Mutating an antibody Fv against a bacterial ferredoxin

The target was ferredoxin from bacteria: MPTIIFHSPDGSSHKVDARVGASAMETAVKVGVPGIVAECGGALSCATCHVFVDSAWIAATGIADEFEDEMLDDAETPRTPTSRLSCQIRVTDDLDGLELTIAPEQ

The starting Fv, numbered sequentially along its heavy (H:) and light (L:) chains, was: VH: EVQLVESGGGLVQPGGSLRLSCAASGFTFRNHWIHWVRKAPGKGLEWVARIGIRKQITRYADSVKGRFTISADTSKNTAYLQMNSLRAEDTAVYYCSRPNDFDPRALEYWGQGTLVTVSS VL: DIQMTQSPSSLSASVGDRVTITCRASQDINIHLAWYQEKPGKAPKLLIYSADTLQSGVPSRFSGSRSGTDFTLTISSLQPEDFATYYCQQGGGLTWTFGQGTKVEIK

Backbone model:
């Protein structure tokens, strides 16, 4: 199983086993990682699963498309070039060890 | 069970107006997008508009921009398509649709459709 | 607007045939391509989303693939119930578009 490392705003880290085909948001919510709200459940109608992708992982996760990009402008913590909505990051074997920092406000 | 039911179609003259309704049930309406897609006689499918219910974000096809308005009333679990300045080419069966749970860019749930005829 | 060029516009095939339908996007849409089946008097049915992911309840003889901006729907062994019109739809932009459709007729 691939693993994802979530860095919470308080400095703690959470290493979570992920199922291939699940989203990073689903992975975090399933085990109760603090800081992910996911109010819309991944329907891309909110911006409450905002994360920053570690620089080593940008190429592997890609960039937001126009639809996700539109919603990122609505995020409570202002977006950066590394911002994604974690419901739009699908877990693959190539993402084993993915590092995500949870935005401090959702 | 997710259900979408369109209503409000009918016969209208060119330049007239009509409002379509899309009554939704079986899911949390506020958390989703509602789309309108139409099929004109002898033509293919055409995407018309979408609304994100929570943030009230709207997008329109160029063919209807400025004439059609998509809206929603969360207290009634209903989306609307207000169609103004209607033209003969707006004649179609109009469907409302909600995206797939795993890909918000694909339309899984559809109503039965409502016919709009624009004719003198 | 992102244009979707779908081909062919129609085809005739026999039960058991392998059928392929293609769509080309006018610009990069990543994997954001869906395929639909439409039968007369019925709402469209989602078959494939995210270019190659089979919708729940859709038979495994349907598959999708992507090569750059070229997308293919394949029916590996055509069945009598597959007589329908098929559409691709892009969701890569802020506005969405469908291909022109492909009518599949049984010989």

All structures and changes in binding below were predictions, not measurements.

Trial 1 paired H:P104T with L:L94V, and predicted binding was reduced. In the reference, initially the starting design, H:Pro104 lay against the target's Ala43, Leu44 and Phe67, while L:Leu94 rested on target Glu66 and Glu70. The variant could not be placed reliably. Losing the rigid proline ring or shortening the leucine may have loosened the fit.

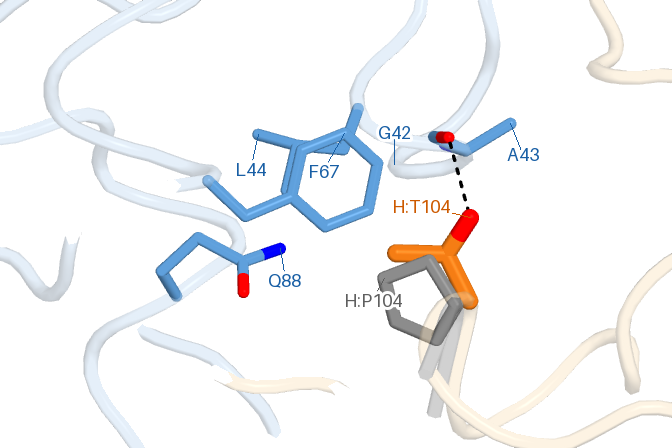
H:P104T near target Ala43, Leu44 and Phe67, with the old side chain gray, the new one orange and target residues blue. In every panel, a dashed line is a polar contact in that particular model; the text counts only contacts that most of the models share.

Trial 2 made H:R50L and L:L94E, which were predicted to weaken binding greatly. H:Arg50 had touched Phe67 and formed a salt bridge with Glu70. No dependable pose emerged, but the pair removed a positive charge and added a negative one where L:Leu94 had met Glu66 and Glu70, a plausible source of repulsion.

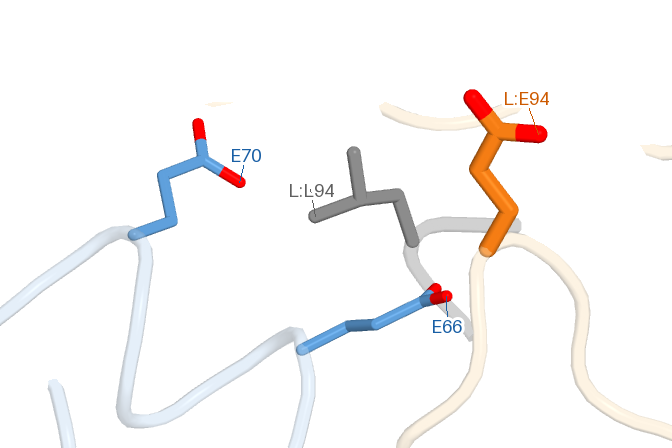
L:L94E with target Glu66 and Glu70.

In trial 3, H:W33F and L:L94N had a negative predicted effect. H:Trp33 had donated a hydrogen bond to the Leu44 backbone and packed against Leu44, Ser45 and Phe67. Phenylalanine lacks that donor, and asparagine offers less nonpolar surface than L:Leu94. With the variant's position uncertain, neither loss could be singled out.

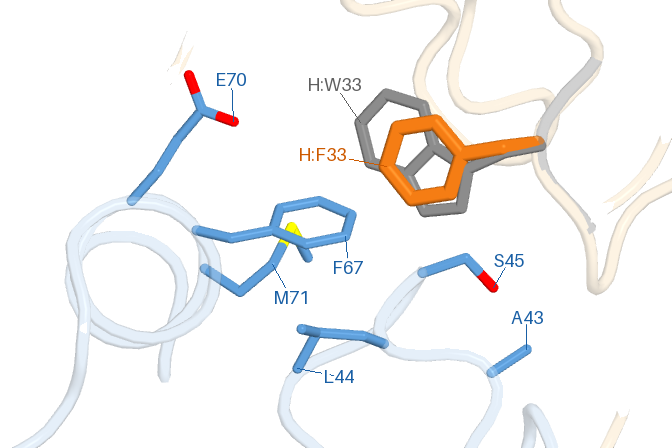
H:W33F, laid onto the earlier pose, among target Leu44, Ser45 and Phe67.

Trial 4 tested H:R50M alone, and the modelled interface deteriorated. Methionine kept the arginine's contact with Phe67 but could not make its salt bridge to Glu70. This suggested that the charged tip contributed something that a long nonpolar chain did not replace.

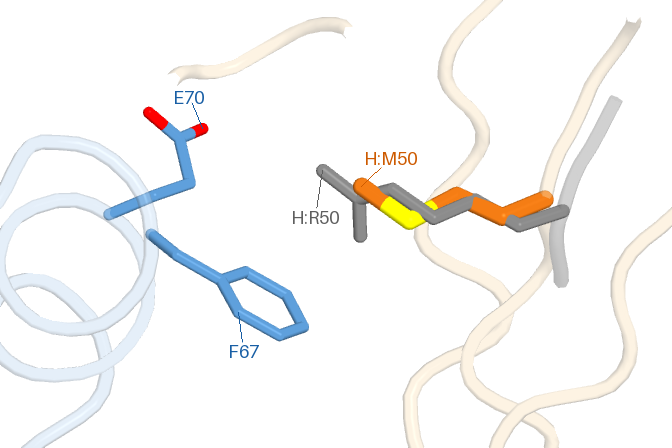
H:R50M with target Phe67 and Glu70.

Trial 5 introduced H:R30Y, and the variant was expected to be a stronger binder. H:Arg30, in CDR-H1, had only grazed Glu39, and the tyrosine made no lasting contact with the target, so the contacts did not explain the gain. This variant became the reference.

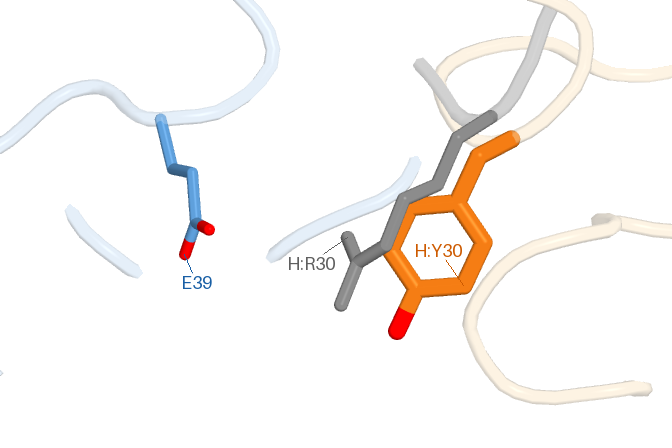
H:R30Y near target Glu39.

With H:W33V and L:W96M in trial 6, predicted binding fell sharply. Both tryptophans had packed against Phe67, and H:Trp33 had also held Leu44 and Ser45. The variant found no well-defined placement. Removing two large rings together may have left Phe67 poorly enclosed, and valine could not supply the hydrogen bond to Leu44.

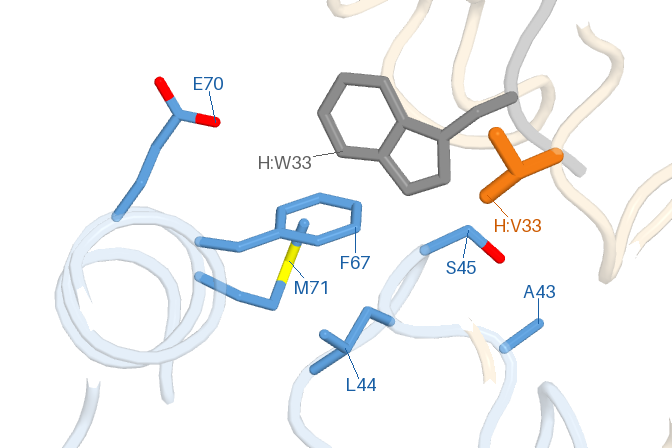
H:W33V facing target Leu44, Ser45 and Phe67.

The single mutation H:R105Y in trial 7 was predicted to weaken binding severely. This CDR-H3 arginine had formed a salt bridge with Asp65, lain against Phe67 and hydrogen bonded to Gln88. The tyrosine variant had no trustworthy pose. An aromatic ring might suit Phe67, but it probably could not replace a flexible, charged side chain that served all these partners.

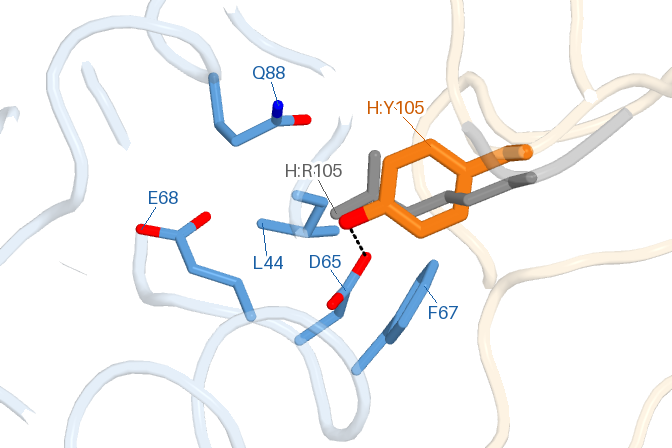
H:R105Y among target Asp65, Phe67 and Gln88.

Trial 8 tried L:L94R, and predicted binding was essentially unchanged. Arginine kept the leucine's packing on Glu66 and Glu70 and its backbone hydrogen bond to Glu66, and added a salt bridge to Asp69. Elsewhere, L:Gly92 gained a backbone hydrogen bond with Phe67, while H:Phe102 lost one to target Arg90. Gains and losses may have cancelled, and the mutation was not kept.

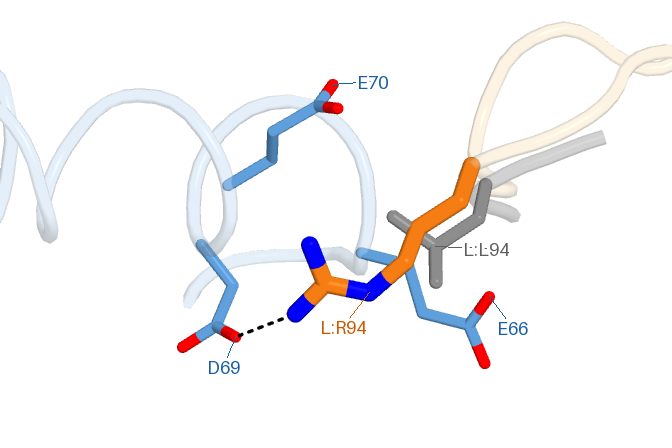
L:L94R with target Glu66, Asp69 and Glu70.

Trial 9 combined H:R105S with L:G91R, and the predicted effect was strongly negative. Serine lacked the reach and charge with which H:Arg105 had engaged Asp65, Phe67 and Gln88. L:Gly91 had just brushed Asp65 and Phe67, so an arginine there offered a nearby replacement charge but may have lacked room. The complex was too uncertain to tell.

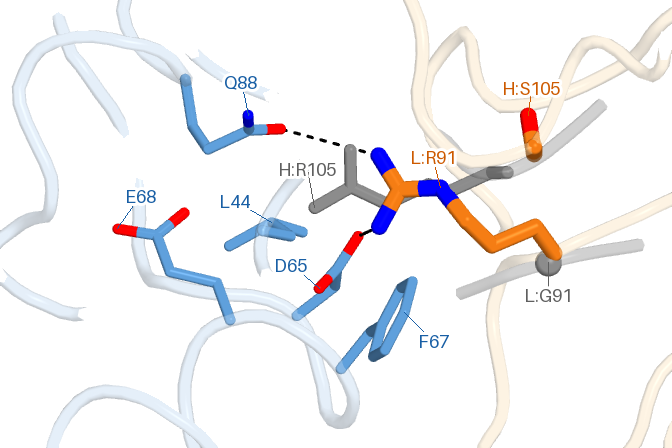
L:G91R and H:R105S near target Asp65, Phe67 and Gln88.

The variant in trial 10, carrying H:W33H and H:R105H, was expected to be a weaker binder. H:His33 preserved the packing on Leu44, Ser45 and Phe67, though its hydrogen bond went to the backbone of Ala43 instead of Leu44. H:His105 hydrogen bonded to Asp65, but the salt bridge and the contacts with Phe67 and Gln88 were gone. Position 105 lost more, although the pairing left its share of the effect unresolved.

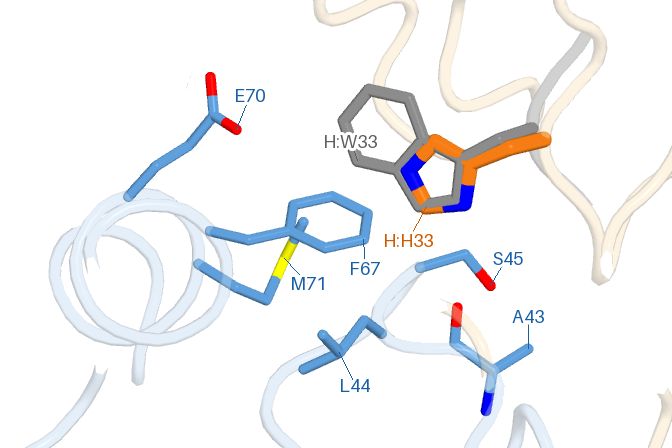
H:W33H beside target Ala43, Leu44, Ser45 and Phe67.

Trial 11 brought together H:N31K and H:W33V, and the modelled interface deteriorated badly. H:Asn31 had packed on Cys40 and made a backbone hydrogen bond to Ser45, next to the patch held by H:Trp33. No credible pose remained. As in trial 6, valine gave up the tryptophan's bulk and donor, and the long lysine may have added to the disruption.

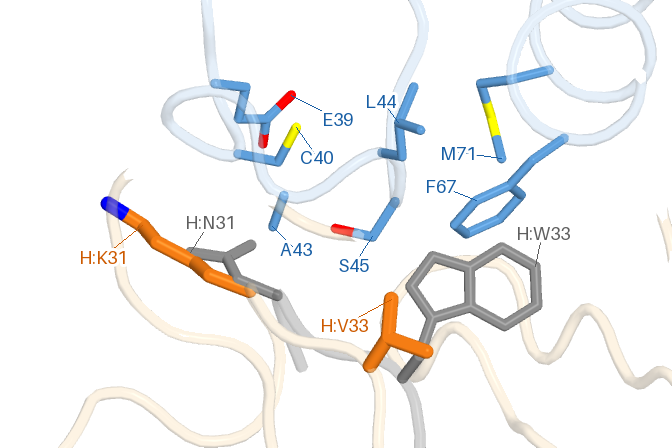
H:W33V and H:N31K near target Cys40, Leu44, Ser45 and Phe67.

In trial 12, L:H32N and L:W96M were predicted to strengthen binding. L:Asn32 kept the histidine's hydrogen bond to Asp65 without its packing, and L:Met96 did not maintain the tryptophan's contact with Phe67. L:Gly92 gained a backbone hydrogen bond with Phe67, while H:Arg50 lost its salt bridge to Glu70. Smaller side chains may have let CDR-L3 settle against the target's backbone, though the contacts gave only a partial explanation. Both mutations entered the reference, and the tolerance of L:W96M here pointed toward H:W33V as the likelier problem in trial 6.

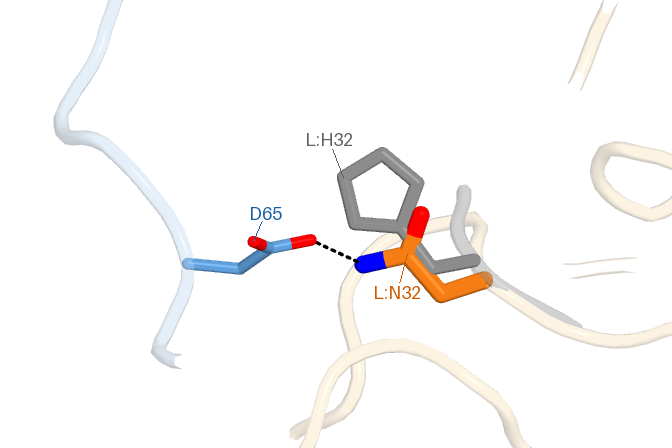
L:H32N with target Asp65.

Trial 13 added H:N31H and L:G91S, and predicted binding was greatly reduced. H:His31 retained the asparagine's hydrogen bonds to Glu39 and Ser45 and its contact with Cys40, and also packed on Glu39. L:Ser91 lost the glycine's faint contact with Phe67, and neighbouring L:Gly92 lost its backbone hydrogen bonds with Glu66 and Phe67. A side chain at position 91 may have distorted CDR-L3, but neither mutation was tested alone.

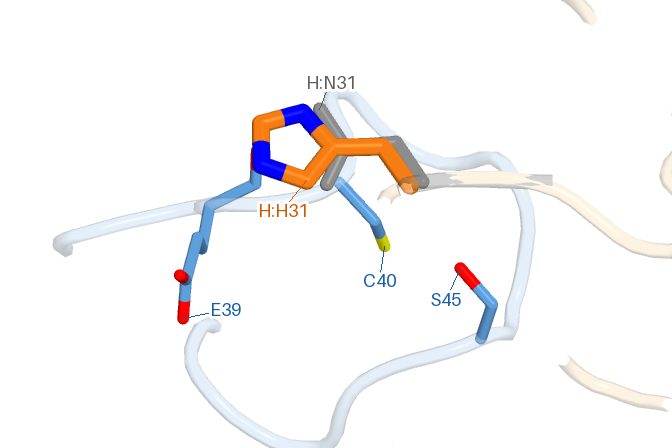
H:N31H with target Glu39, Cys40 and Ser45.

For H:R105D with L:G92D in trial 14, the predicted effect was large and negative. The first reversed the charge that had paired with Asp65. The second put an acid where the glycine backbone had bonded with Glu66 and Phe67. The variant's orientation was unresolved, but repulsion from this acidic stretch was a likely cause.

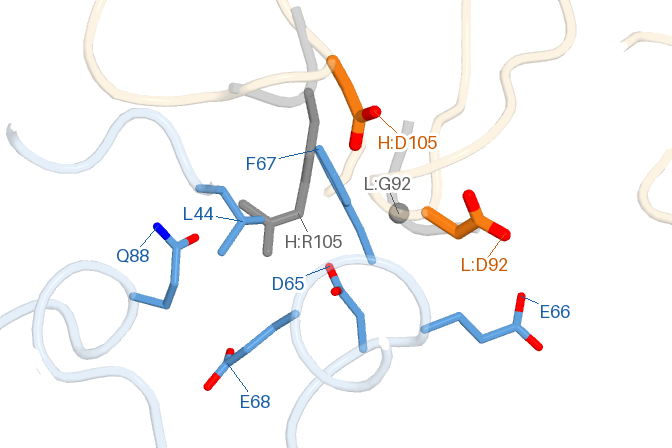
H:R105D and L:G92D, laid onto the earlier pose, near target Asp65, Glu66, Phe67 and Gln88.

Trial 15 made H:P104F alone, giving a variant expected to be a much weaker binder. The proline had nestled against Ala43 and Leu44, and with phenylalanine no convincing complex was obtained. Together with the threonine in trial 1, this suggested that proline's compact shape or its restraint on CDR-H3 mattered more than nonpolar bulk.

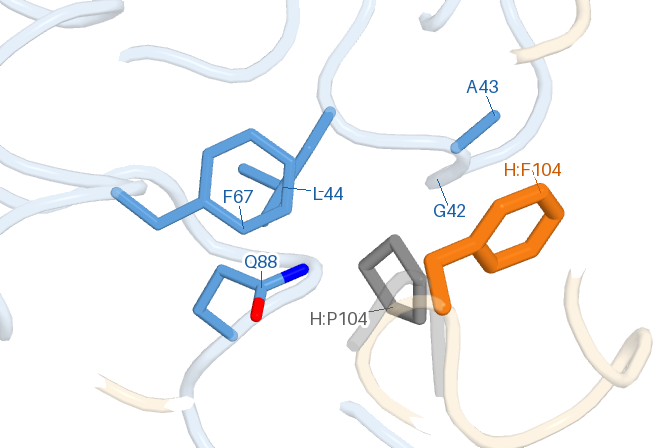
H:P104F near target Ala43, Leu44 and Phe67.

Trial 16 paired H:Y30R, a return to the starting residue, with H:N31H, and predicted binding improved markedly. The antibody shifted on the target. H:Arg30 formed a salt bridge with Glu76, where the tyrosine had made no stable contact, and H:His31 packed on Thr48 in place of the asparagine's partners Glu39, Cys40 and Ser45. H:Trp33 left Leu44, Ser45 and Phe67 for Glu70, Met71 and Asp74. Each new residue had appeared before without these contacts, so the gain probably came from the combination and the new pose. This design became the reference.

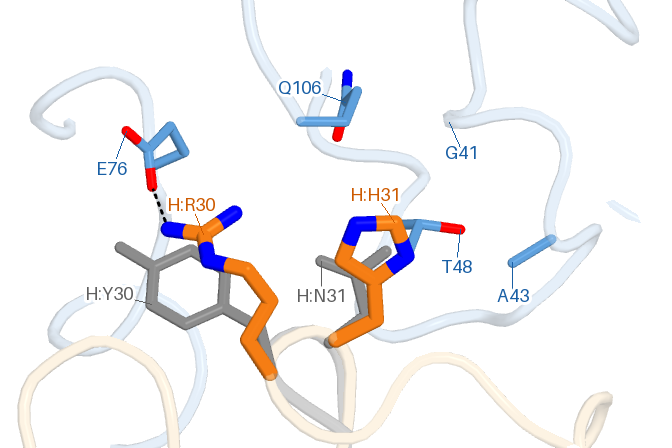
H:N31H and H:Y30R near target Thr48 and Glu76, with the old binder laid onto the new pose.

In trial 17, H:F102L and H:R105Y made the modelled interface deteriorate steeply. In the shifted pose H:Phe102 had covered Met25, Glu26 and Val29, while H:Arg105 still engaged Asp65, Phe67 and Gln88. The variant could not be positioned with any certainty. Leucine may have covered less of that helix, but the tyrosine had already been damaging alone in trial 7 and could have accounted for the result.

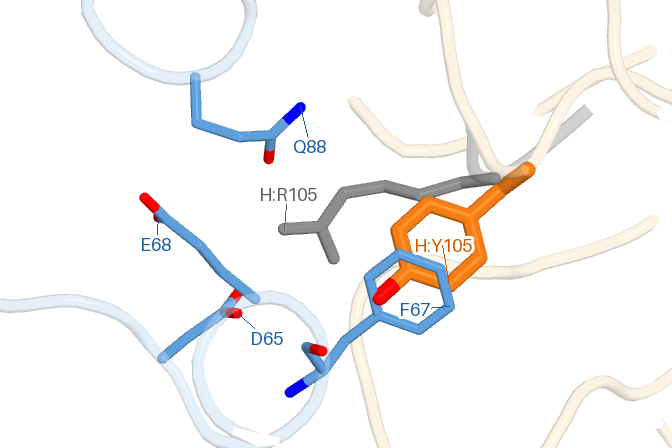
H:R105Y, laid onto the earlier pose, among target Asp65, Phe67 and Gln88.

The best design was that of trial 16, which differed from the start by H:N31H, L:H32N and L:W96M. It had a confidently modelled interface and was expected to be a much stronger binder.

Its sequence was: VH: EVQLVESGGGLVQPGGSLRLSCAASGFTFRHHWIHWVRKAPGKGLEWVARIGIRKQITRYADSVKGRFTISADTSKNTAYLQMNSLRAEDTAVYYCSRPNDFDPRALEYWGQGTLVTVSS VL: DIQMTQSPSSLSASVGDRVTITCRASQDININLAWYQEKPGKAPKLLIYSADTLQSGVPSRFSGSRSGTDFTLTISSLQPEDFATYYCQQGGGLTMTFGQGTKVEIK

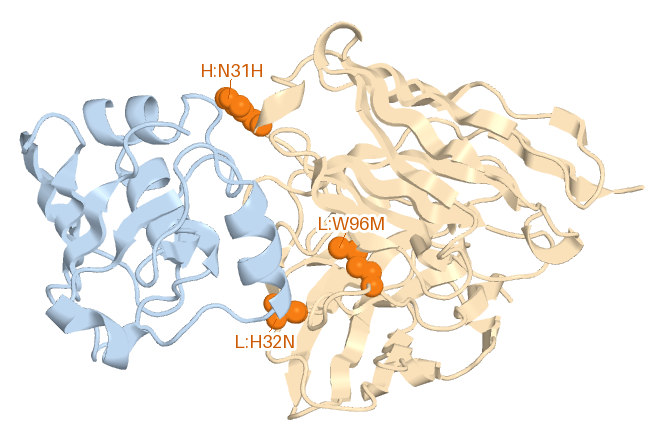
The final complex, with the target pale blue, the binder pale orange and side chains that differ from the start as orange spheres.

Overall, the predictions favored a binder that met this target's acidic surface with positive charge while fitting closely around Phe67 and Met71. The best-supported requirement was arginine at H:105, bridging Asp65, Phe67 and Gln88, since every variant that replaced it fared worse. H:Arg50 and H:Arg59 paired with Glu70 in the final model, and H:Arg30 with Glu76, while H:Arg54 and H:Lys55 lay along Asp74 and Ala75. Extra charge was not automatically useful, as arginine at L:94 brought no predicted gain over leucine.

For packing, the predictions favored a compact proline at H:104, finally set against Cys46, Phe67, Met71 and Cys87, and a large tryptophan at H:33 over Glu70, Met71 and Asp74. H:His31 on Thr48 and H:Phe102 on Met25, Glu26 and Val29 extended the contact, although these three aromatic residues were only ever changed alongside others. The light chain accepted smaller residues at L:32 and L:96 together. The changes to avoid, on these predictions, were removing the charge at H:105 or H:50 and enlarging H:104, and, on evidence from paired mutations only, shrinking H:33, replacing the glycines at L:91 and L:92, or placing acids opposite Asp65, Glu66 and Glu70.